Mutating a nanobody against kynurenine formamidase

The target was bacterial kynurenine formamidase: MYSIDNSNNIIDISVPIDGQIPLWPDSLAPEVISVHSIEHEDGVNETRISMGMHAGSHLDAPSHFIKDAKSMNDLDLNLFFGNAFVVDLPNVPEVKAEDLARANIPEGTERLLIKTSNSKLWERNVGFQKNYVGLTIDAAEWLVKKKIKLVGLDYLSIAKFEQIEEVHVILLGAGIPLLEGINLSEVQEGIYTLISLPLNIQGVEGAPVRAVLIKQ

The starting nanobody, numbered sequentially along its chain, was: QVQLVESVGGLVQPGDSLRLSCAASGPIDDNYVLAWFRQVPGKEREFVSHIILGKYTLYADSVEGRFTISRDSAKRTVYLQMNTLAPEDTAAYYCAAGRAGYGNSLELEGYVSWGQGTLVTVSS

Backbone model:
Amino acid sequence: MYSIDNSNNIIDISVPIDGQIPLWPDSLAPEVISVHSIEHEDGVNETRISMGMHAGSHLDAPSHFIKDAKSMNDLDLNLFFGNAFVVDLPNVPEVKAEDLARANIPEGTERLLIKTSNSKLWERNVGFQKNYVGLTIDAAEWLVKKKIKLVGLDYLSIAKFEQIEEVHVILLGAGIPLLEGINLSEVQEGIYTLISLPLNIQGVEGAPVRAVLIKQ
Amino acid sequence: QVQLVESVGGLVQPGDSLRLSCAASGPIDDNYVLAWFRQVPGKEREFVSHIILGKYTLYADSVEGRFTISRDSAKRTVYLQMNTLAPEDTAAYYCAAGRAGYGNSLELEGYVSWGQGTLVTVSS
Repeated sequence: MYSIDNSNNIIDISVPIDGQIPLWPDSLAPEVISVHSIEHEDGVNETRISMGMHAGSHLDAPSHFIKDAKSMNDLDLNLFFGNAFVVDLPNVPEVKAEDLARANIPEGTERLLIKTSNSKLWERNVGFQKNYVGLTIDAAEWLVKKKIKLVGLDYLSIAKFEQIEEVHVILLGAGIPLLEGINLSEVQEGIYTLISLPLNIQGVEGAPVRAVLIKQ
Repeated sequence: QVQLVESVGGLVQPGDSLRLSCAASGPIDDNYVLAWFRQVPGKEREFVSHIILGKYTLYADSVEGRFTISRDSAKRTVYLQMNTLAPEDTAAYYCAAGRAGYGNSLELEGYVSWGQGTLVTVSS
């Protein structure tokens, strides 16, 4: 039985899209532009946004790194909601296979969210932090072997900075979409219901998401 | 639709090597995941190895360090080099092809083309 009748059950793990978010190097900043304003006597408030698909909280589809692979709107929506496990790895400089193997990740976990010290970075007015905690190649291989169907991490990239292509291709090429840019600072390790449905933007390799966890 | 044909397997002794090949009926470009699975009679077909984009290999724990997957695009062929064979490696071996990112590469459903299977027997 699923219930959302208590606001304390819902944890918003999305980062706000504003002028303060960290941006991947060489990325264009999101532009959130008031085109009409009641304050300026336009009779209505109306806003336009221009942003990259991989800014803030977002999902990656295989076409992000793989020619002719599935785009976001080709993926089964059932991947993006359901039981998920949050693993807490607070004291690692990178996520290695041995860190995942030693953790308390239940057998048969299909959706895994990895909480690290990265979550603290969202609360600051700072730019991109190159030394963020990311997955190594062997961690990506470990996740594929465990038949994980969706994996997320609490920074702009799931992959450690030095292994971006390798980790993305290993995971996306194995059919595992990636939930990036989430904030897990308010989340304890455990089992939750994840809801992370992407915007229905046709033909794109990634999409913004409002991601939430629901306590069970 | 790419058709796949495995080489003839064989009967070998423990510690021997054997190389399987799998020929494709058509072009296999870099967008394919190519894989080997195996099935011991009475058990589920299980993942052995895959190669993604001709480059990123993965091996089941039971074969890592002993087996090597490789691809020759010009010959439209995927290989499985099996070294240090043991009786537990006895199985029917199947090659498989699917498009990268179209399905889970460790699951049977991630593949659209399959070979007929070839028996490898390692005597005890």

All structures and binding outcomes here are computational predictions, and none was measured.

1. S105Y replaced a CDR3 serine that lay against the target's Ala174 and shared a backbone hydrogen bond with it. Predicted affinity went down. The tyrosine rested on Gly173 and Ala174, but that hydrogen bond was lost, as was one from the binder's Tyr102 to the target's Lys70. The ring probably displaced a closely fitted loop.

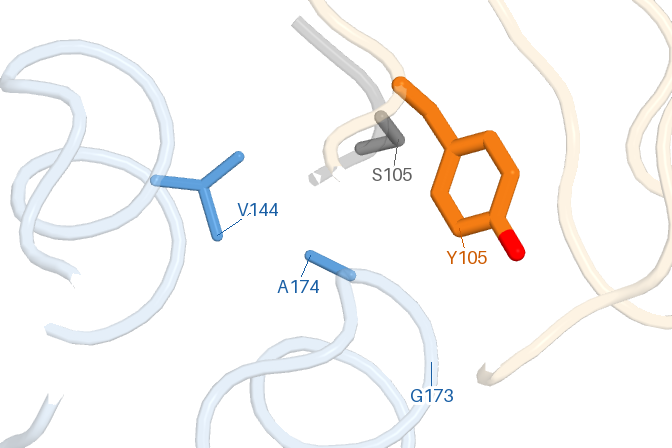
S105Y beside the target's Val144, Gly173 and Ala174, with the old side chain gray, the new one orange and target residues blue. Dashes in these pictures mark polar contacts in a single prediction; the text goes by what most predictions agree on, which may be fewer bonds.

2. Y56I+A100S+Y102D changed CDR2's Tyr56, which covered the target's Glu166, Val169 and Ile170, and two CDR3 residues: Ala100, against Ile66, and Tyr102, which lay along Ala69 and Lys70 and hydrogen-bonded to the backbone of Asp68 and Lys70. Relative to the incumbent, still the starting design, this was predicted to be a far poorer binder. No reliable pose emerged, so the mutations could not be judged separately.

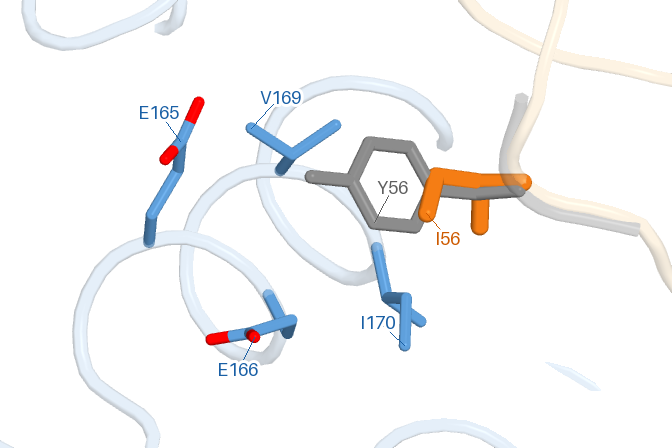
Y56I with the target's Glu165, Glu166, Val169 and Ile170.

3. L106K put a charge in place of a CDR3 leucine nestled against the target's Val144, Lys145 and Lys147. The variant was expected to be much less able to bind. The lysine reached the backbone of Lys145 but left Lys147, and the binder's Tyr59 lost its hydrogen bond to Lys145. A positive charge likely sat badly between two target lysines.

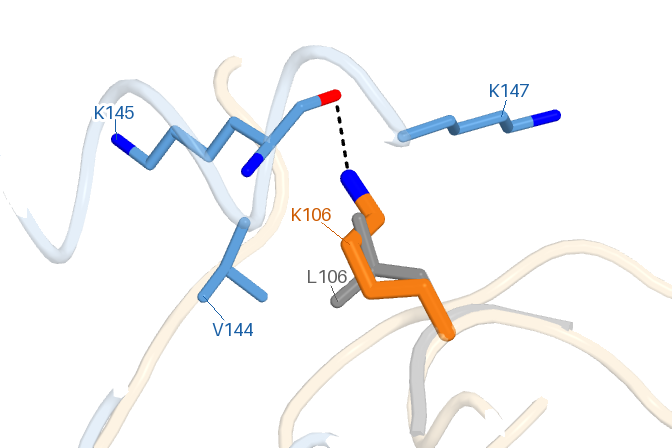
L106K with the target's Val144, Lys145 and Lys147.

4. I52W enlarged a CDR2 residue that sat on the target's Gly173 and Ala174. Modelled binding deteriorated. The tryptophan touched Ile66, Val169 and Gly173, while the binder's Leu53 lost Ile66 and Val169 and its Asn31 stopped leaning on Lys67. The indole seems to have taken its neighbor's place instead of adding to the interface.

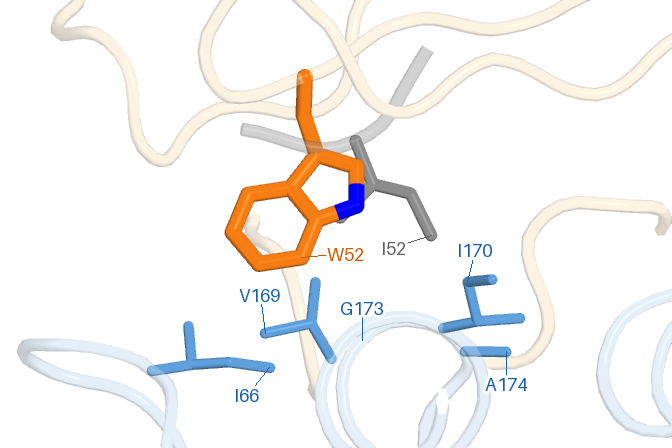
I52W with the target's Ile66, Val169, Ile170, Gly173 and Ala174.

5. L53R+N104F+E107D altered CDR2's Leu53, which touched the target's Ile66 and Val169, and two CDR3 residues: Asn104, which only grazed Lys147, Ile148 and Ala174, and Glu107, salt-bridged to Lys147. The predicted effect on affinity was beneficial, and this became the incumbent. Arg53 kept Val169, paired with Glu165 and hydrogen-bonded to the backbone of Phe65. Phe104 settled against Val144, Lys147, Lys149 and Ile176, and Asp107 paired with Lys149. Both the added charge pair and the newly covered nonpolar surface could have helped, but this trial could not divide the credit.

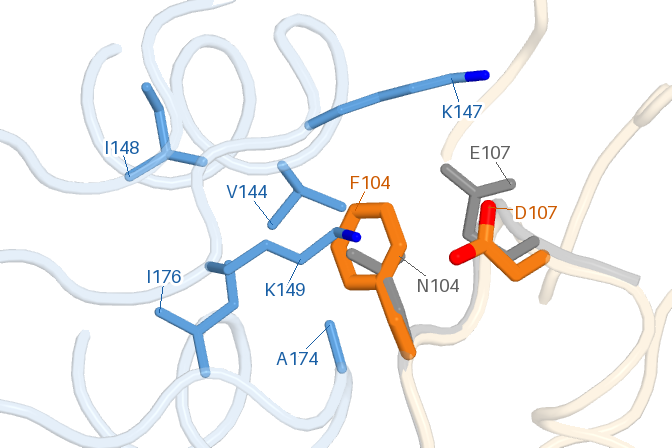
N104F and E107D with the target's Val144, Lys147, Ile148, Lys149, Ala174 and Ile176.

6. Y56M+G103V+F104Q removed the rings over the target's Val169 and Ile170 (Tyr56) and Val144 and Ile176 (Phe104), and gave a side chain to CDR3's Gly103, which skimmed Ala174 and Gly175. Computed affinity fell sharply, with no dependable placement of the nanobody. Lost aromatic packing or a stiffened loop might each have been responsible.

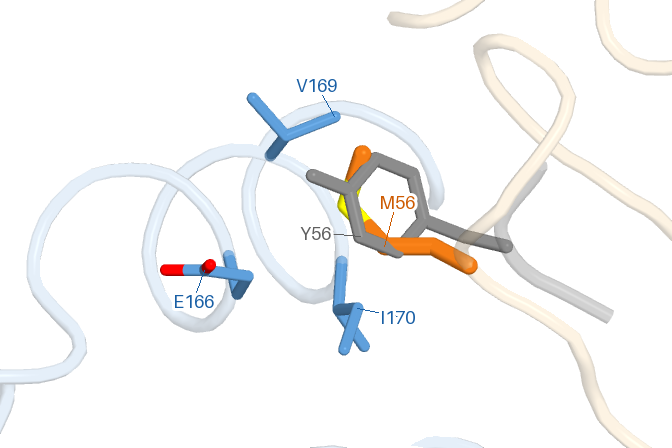
Y56M with the target's Glu166, Val169 and Ile170.

7. Y56W+A100S+F104M changed the same two rings, along with the alanine against the target's Ile66. Compared with the incumbent, the model made this a much weaker binder. The complex was too uncertain to show whether the larger ring, the added hydroxyl or the flexible methionine mattered most.

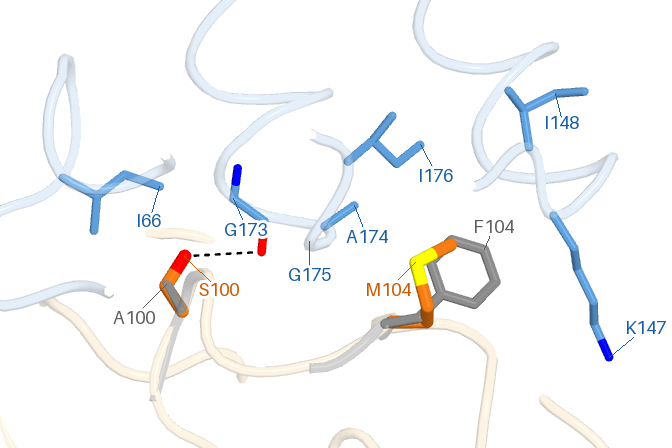
F104M and A100S with the target's Ile66, Lys147, Ile148, Gly173, Ala174, Gly175 and Ile176.

8. G101E+Y102D+F104W changed CDR3's Gly101, whose backbone hydrogen-bonded to the target's Gly173, together with Tyr102 along Asp68 to Lys70 and Phe104 by Val144 and Ile176. The variant was predicted to be far less able to bind. It gave no trustworthy pose, and so no contacts to interpret.

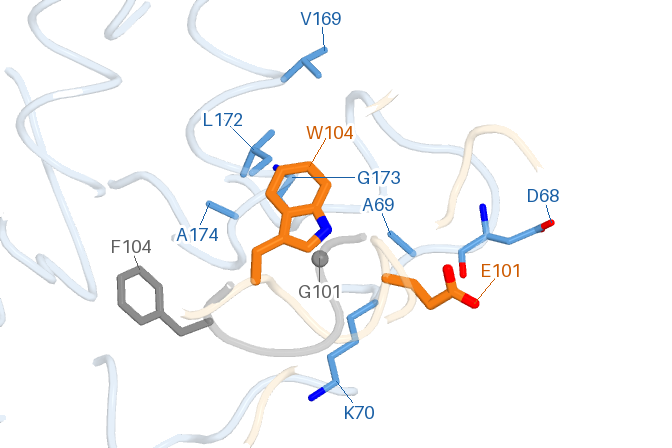
F104W and G101E laid onto the earlier design's pose, with the target's Asp68, Ala69, Lys70, Val169, Leu172, Gly173 and Ala174.

9. G101E alone tested the glycine bonded to the target's Gly173. Predicted binding deteriorated severely. Again no convincing pose was found, so this mutation sufficed to explain the previous result, leaving its two companions unjudged. Probably there was no room for glutamate, or the loop needed a backbone shape that favors glycine.

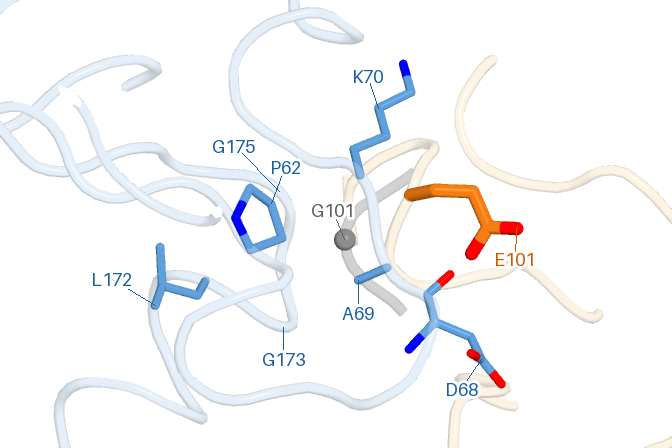
G101E laid onto the earlier design's pose, with the target's Pro62, Asp68, Ala69, Lys70, Leu172, Gly173 and Gly175.

10. F104E substituted an acid for the ring lying on the target's Val144, Lys147, Lys149 and Ile176. The expected effect on affinity was strongly detrimental. The glutamate merely brushed Lys149 and Ala174, and the binder's Asp107 switched from Lys149 to Lys147. Despite its lysines, this patch apparently offered mainly nonpolar surface, including their hydrocarbon stems.

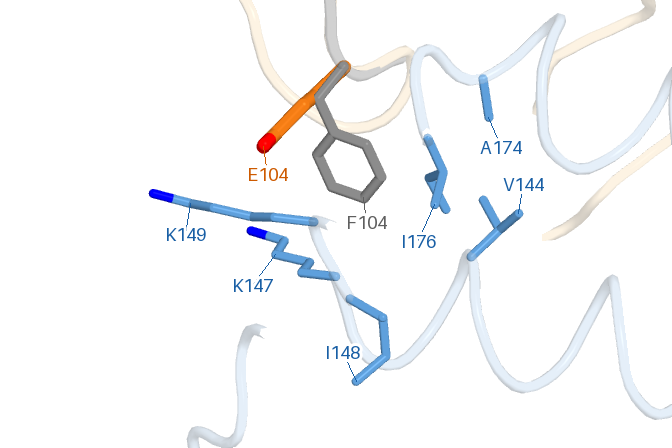
F104E with the target's Val144, Lys147, Ile148, Lys149, Ala174 and Ile176.

11. F104D put a shorter acid in place of that same ring. Predicted affinity dropped steeply. The aspartate scarcely reached the target's Lys147 and Ala174, and the binder's Ser105 and Ile52 both lost hold of Ala174. Although Asp107 gained a salt bridge to Lys147, it evidently could not make up for the lost packing.

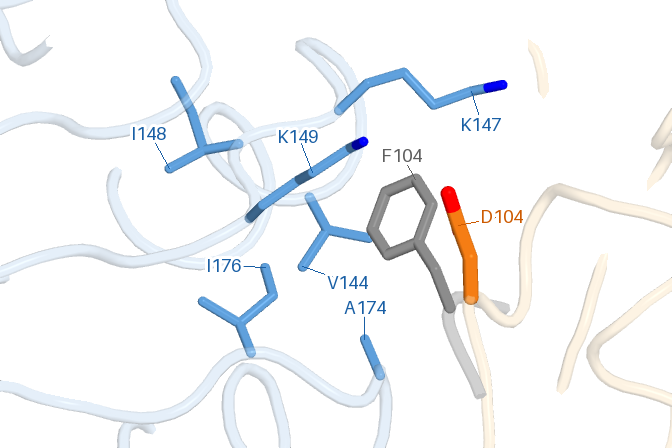
F104D with the target's Val144, Lys147, Ile148, Lys149, Ala174 and Ile176.

12. N31F+R53W+L106D changed CDR1's Asn31, hydrogen-bonded to the backbone of the target's Lys67; Arg53, which engaged Phe65, Glu165 and Val169; and Leu106, against Val144, Lys145 and Lys147. Relative to the incumbent, this was computed to be a far poorer binder, with no credible pose. Two polar anchors and a hydrophobic one had gone at once, so none could be singled out.

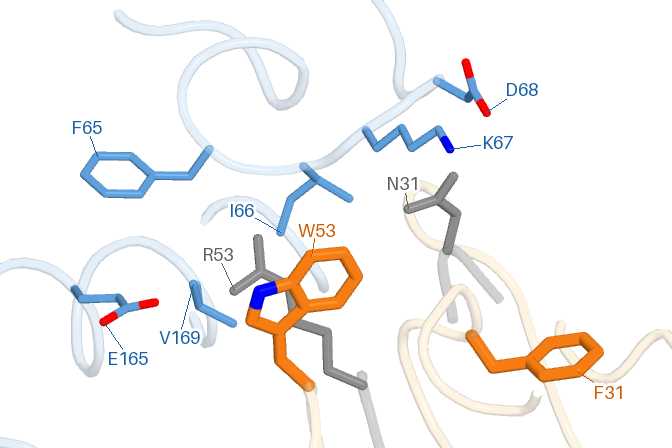
R53W and N31F with the target's Phe65, Ile66, Lys67, Asp68, Glu165 and Val169.

13. T57N+R99Y+F104I changed Phe104 and two peripheral residues, CDR2's Thr57 and CDR3's Arg99, which hardly touched the target's Glu141 and Asp68, respectively. The variant was expected to bind much less well. Asn57 stayed marginal, Tyr99 found no consistent partner, and Ile104 retained only Lys149 of the ring's contacts, while Asp107 moved to Lys147. Isoleucine may have been too short to span the patch, though it was not tested alone.

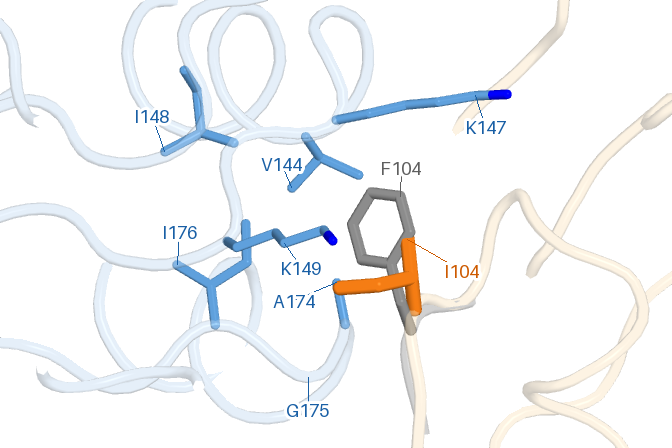
F104I with the target's Val144, Lys147, Ile148, Lys149, Ala174, Gly175 and Ile176.

14. Y102T shortened the tyrosine that lay along the target's Ala69 and Lys70 and hydrogen-bonded to the backbone of Asp68 and Lys70. Modelled binding improved greatly, and this became the incumbent, retaining the mutations of trial 5. The threonine only just reached Lys70, but the binder's Ala100 gained a backbone hydrogen bond to that residue and Asn31 shifted from Lys67 to Asp68. Gly101 lost its bond to Gly173, and Leu106 its contact with Lys145. These contacts did not readily explain so large a gain; perhaps removing the ring let CDR3 seat more comfortably.

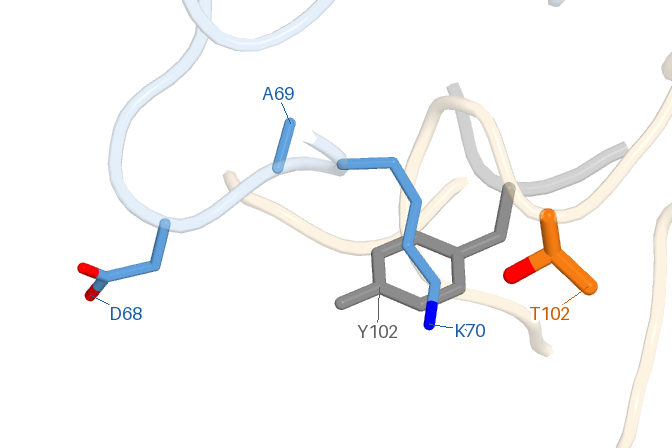
Y102T with the target's Asp68, Ala69 and Lys70.

15. Y56R replaced the ring covering the target's Glu166, Val169 and Ile170. The predicted effect on affinity was severely detrimental. The arginine still touched Glu166 and Ile170, but formed no salt bridge and lost Val169. This stretch of helix seemed to need the ring's packing more than a complementary charge.

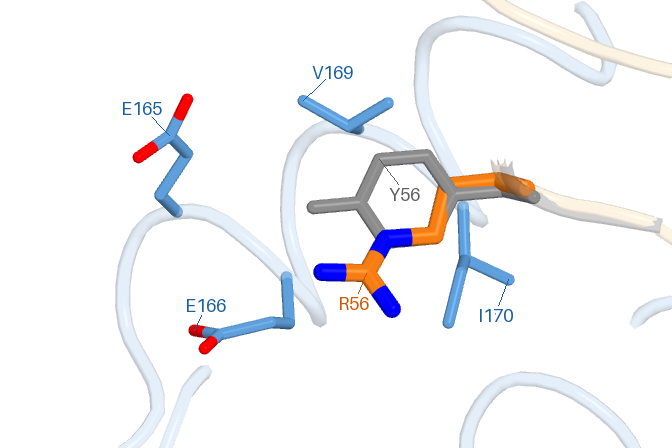
Y56R with the target's Glu165, Glu166, Val169 and Ile170.

16. A100V+F104Y+S105A made modest changes to Ala100, which touched the target's Ile66 and bonded to the backbone of Lys70; Phe104, in its patch by Val144; and Ser105, on Ala174. Computed affinity went far down. Tyr104 kept the ring's contacts and added a hydrogen bond to the backbone of Val144, and Ala105 preserved the serine's interactions. Val100 touched Ile66 and Gly173 but lost the Lys70 bond, and Asn31 left Asp68. Crowding by valine was a plausible cause, though burying the tyrosine hydroxyl or removing the serine's might also have been costly.

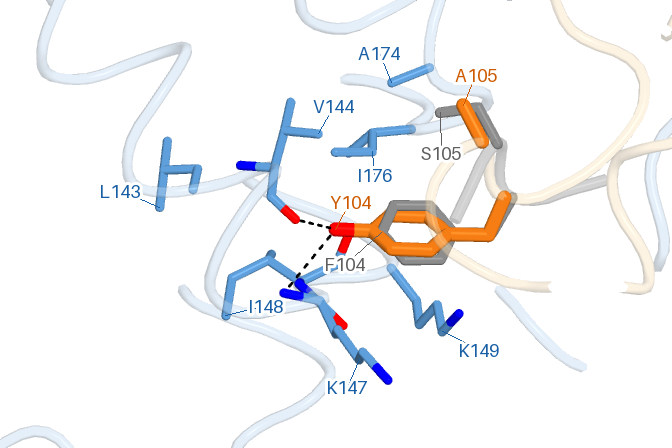
F104Y and S105A with the target's Leu143, Val144, Lys147, Ile148, Lys149, Ala174 and Ile176.

17. R99Q replaced an arginine that by now hydrogen-bonded to the backbone of the target's Asp68. Relative to the incumbent, it was predicted to be a roughly equivalent binder, and it was not carried forward. The glutamine kept that bond, and also touched and hydrogen-bonded to Lys70. The positive charge appeared dispensable, and the extra contacts brought no evident gain.

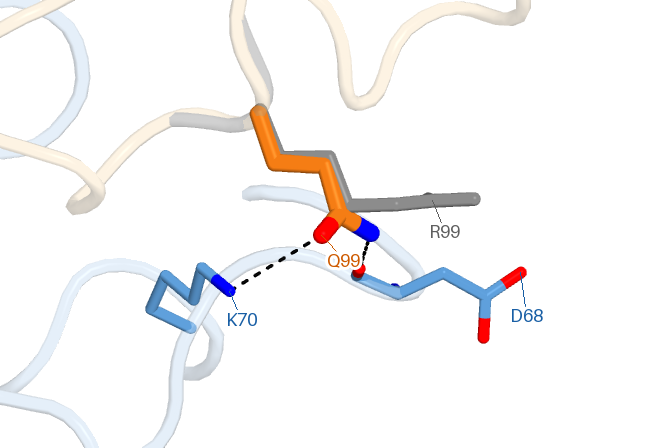
R99Q with the target's Asp68 and Lys70.

The best design was that of trial 14, carrying L53R+Y102T+N104F+E107D. It had a confidently modelled interface and was predicted to bind far better than the starting nanobody.

Its sequence was: QVQLVESVGGLVQPGDSLRLSCAASGPIDDNYVLAWFRQVPGKEREFVSHIIRGKYTLYADSVEGRFTISRDSAKRTVYLQMNTLAPEDTAAYYCAAGRAGTGFSLDLEGYVSWGQGTLVTVSS

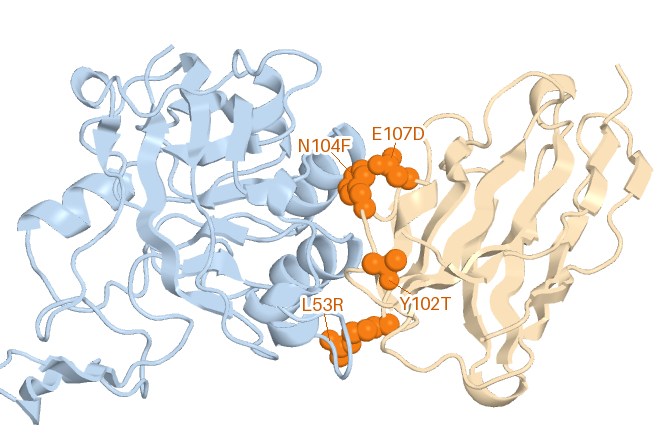
The final complex, with the target pale blue, the binder pale orange and the side chains that differ from the start as orange spheres.

Against this target, the predictions favor aromatic cover at two sites: the binder's Phe104 on Val144, Ile176 and the flanking Lys147 and Lys149, and its Tyr56 on Glu166, Val169 and Ile170. Nonpolar Ile52 on Gly173 and Ala174, and Leu106 on Val144 and Lys147, complete the packing. They also favor a compact CDR3, with glycine at 101, threonine over tyrosine at 102, and small residues at 100 and 105 whose backbones bond to the target's Lys70 and Ala174.

The favored design pairs Arg53 with the target's Glu165 and Asp107 with Lys149, although neither mutation was tested alone. Leu58 on Glu141, Val144 and Lys145, and the framework's Asp61 and Glu64 paired with Lys145, were never varied. Position 99 accepts arginine or glutamine. The predictions disfavor extra bulk at 52 and 105, glutamate at 101, and charges in place of the packing residues at 56, 104 and 106, even where an opposite charge lies close by on the target.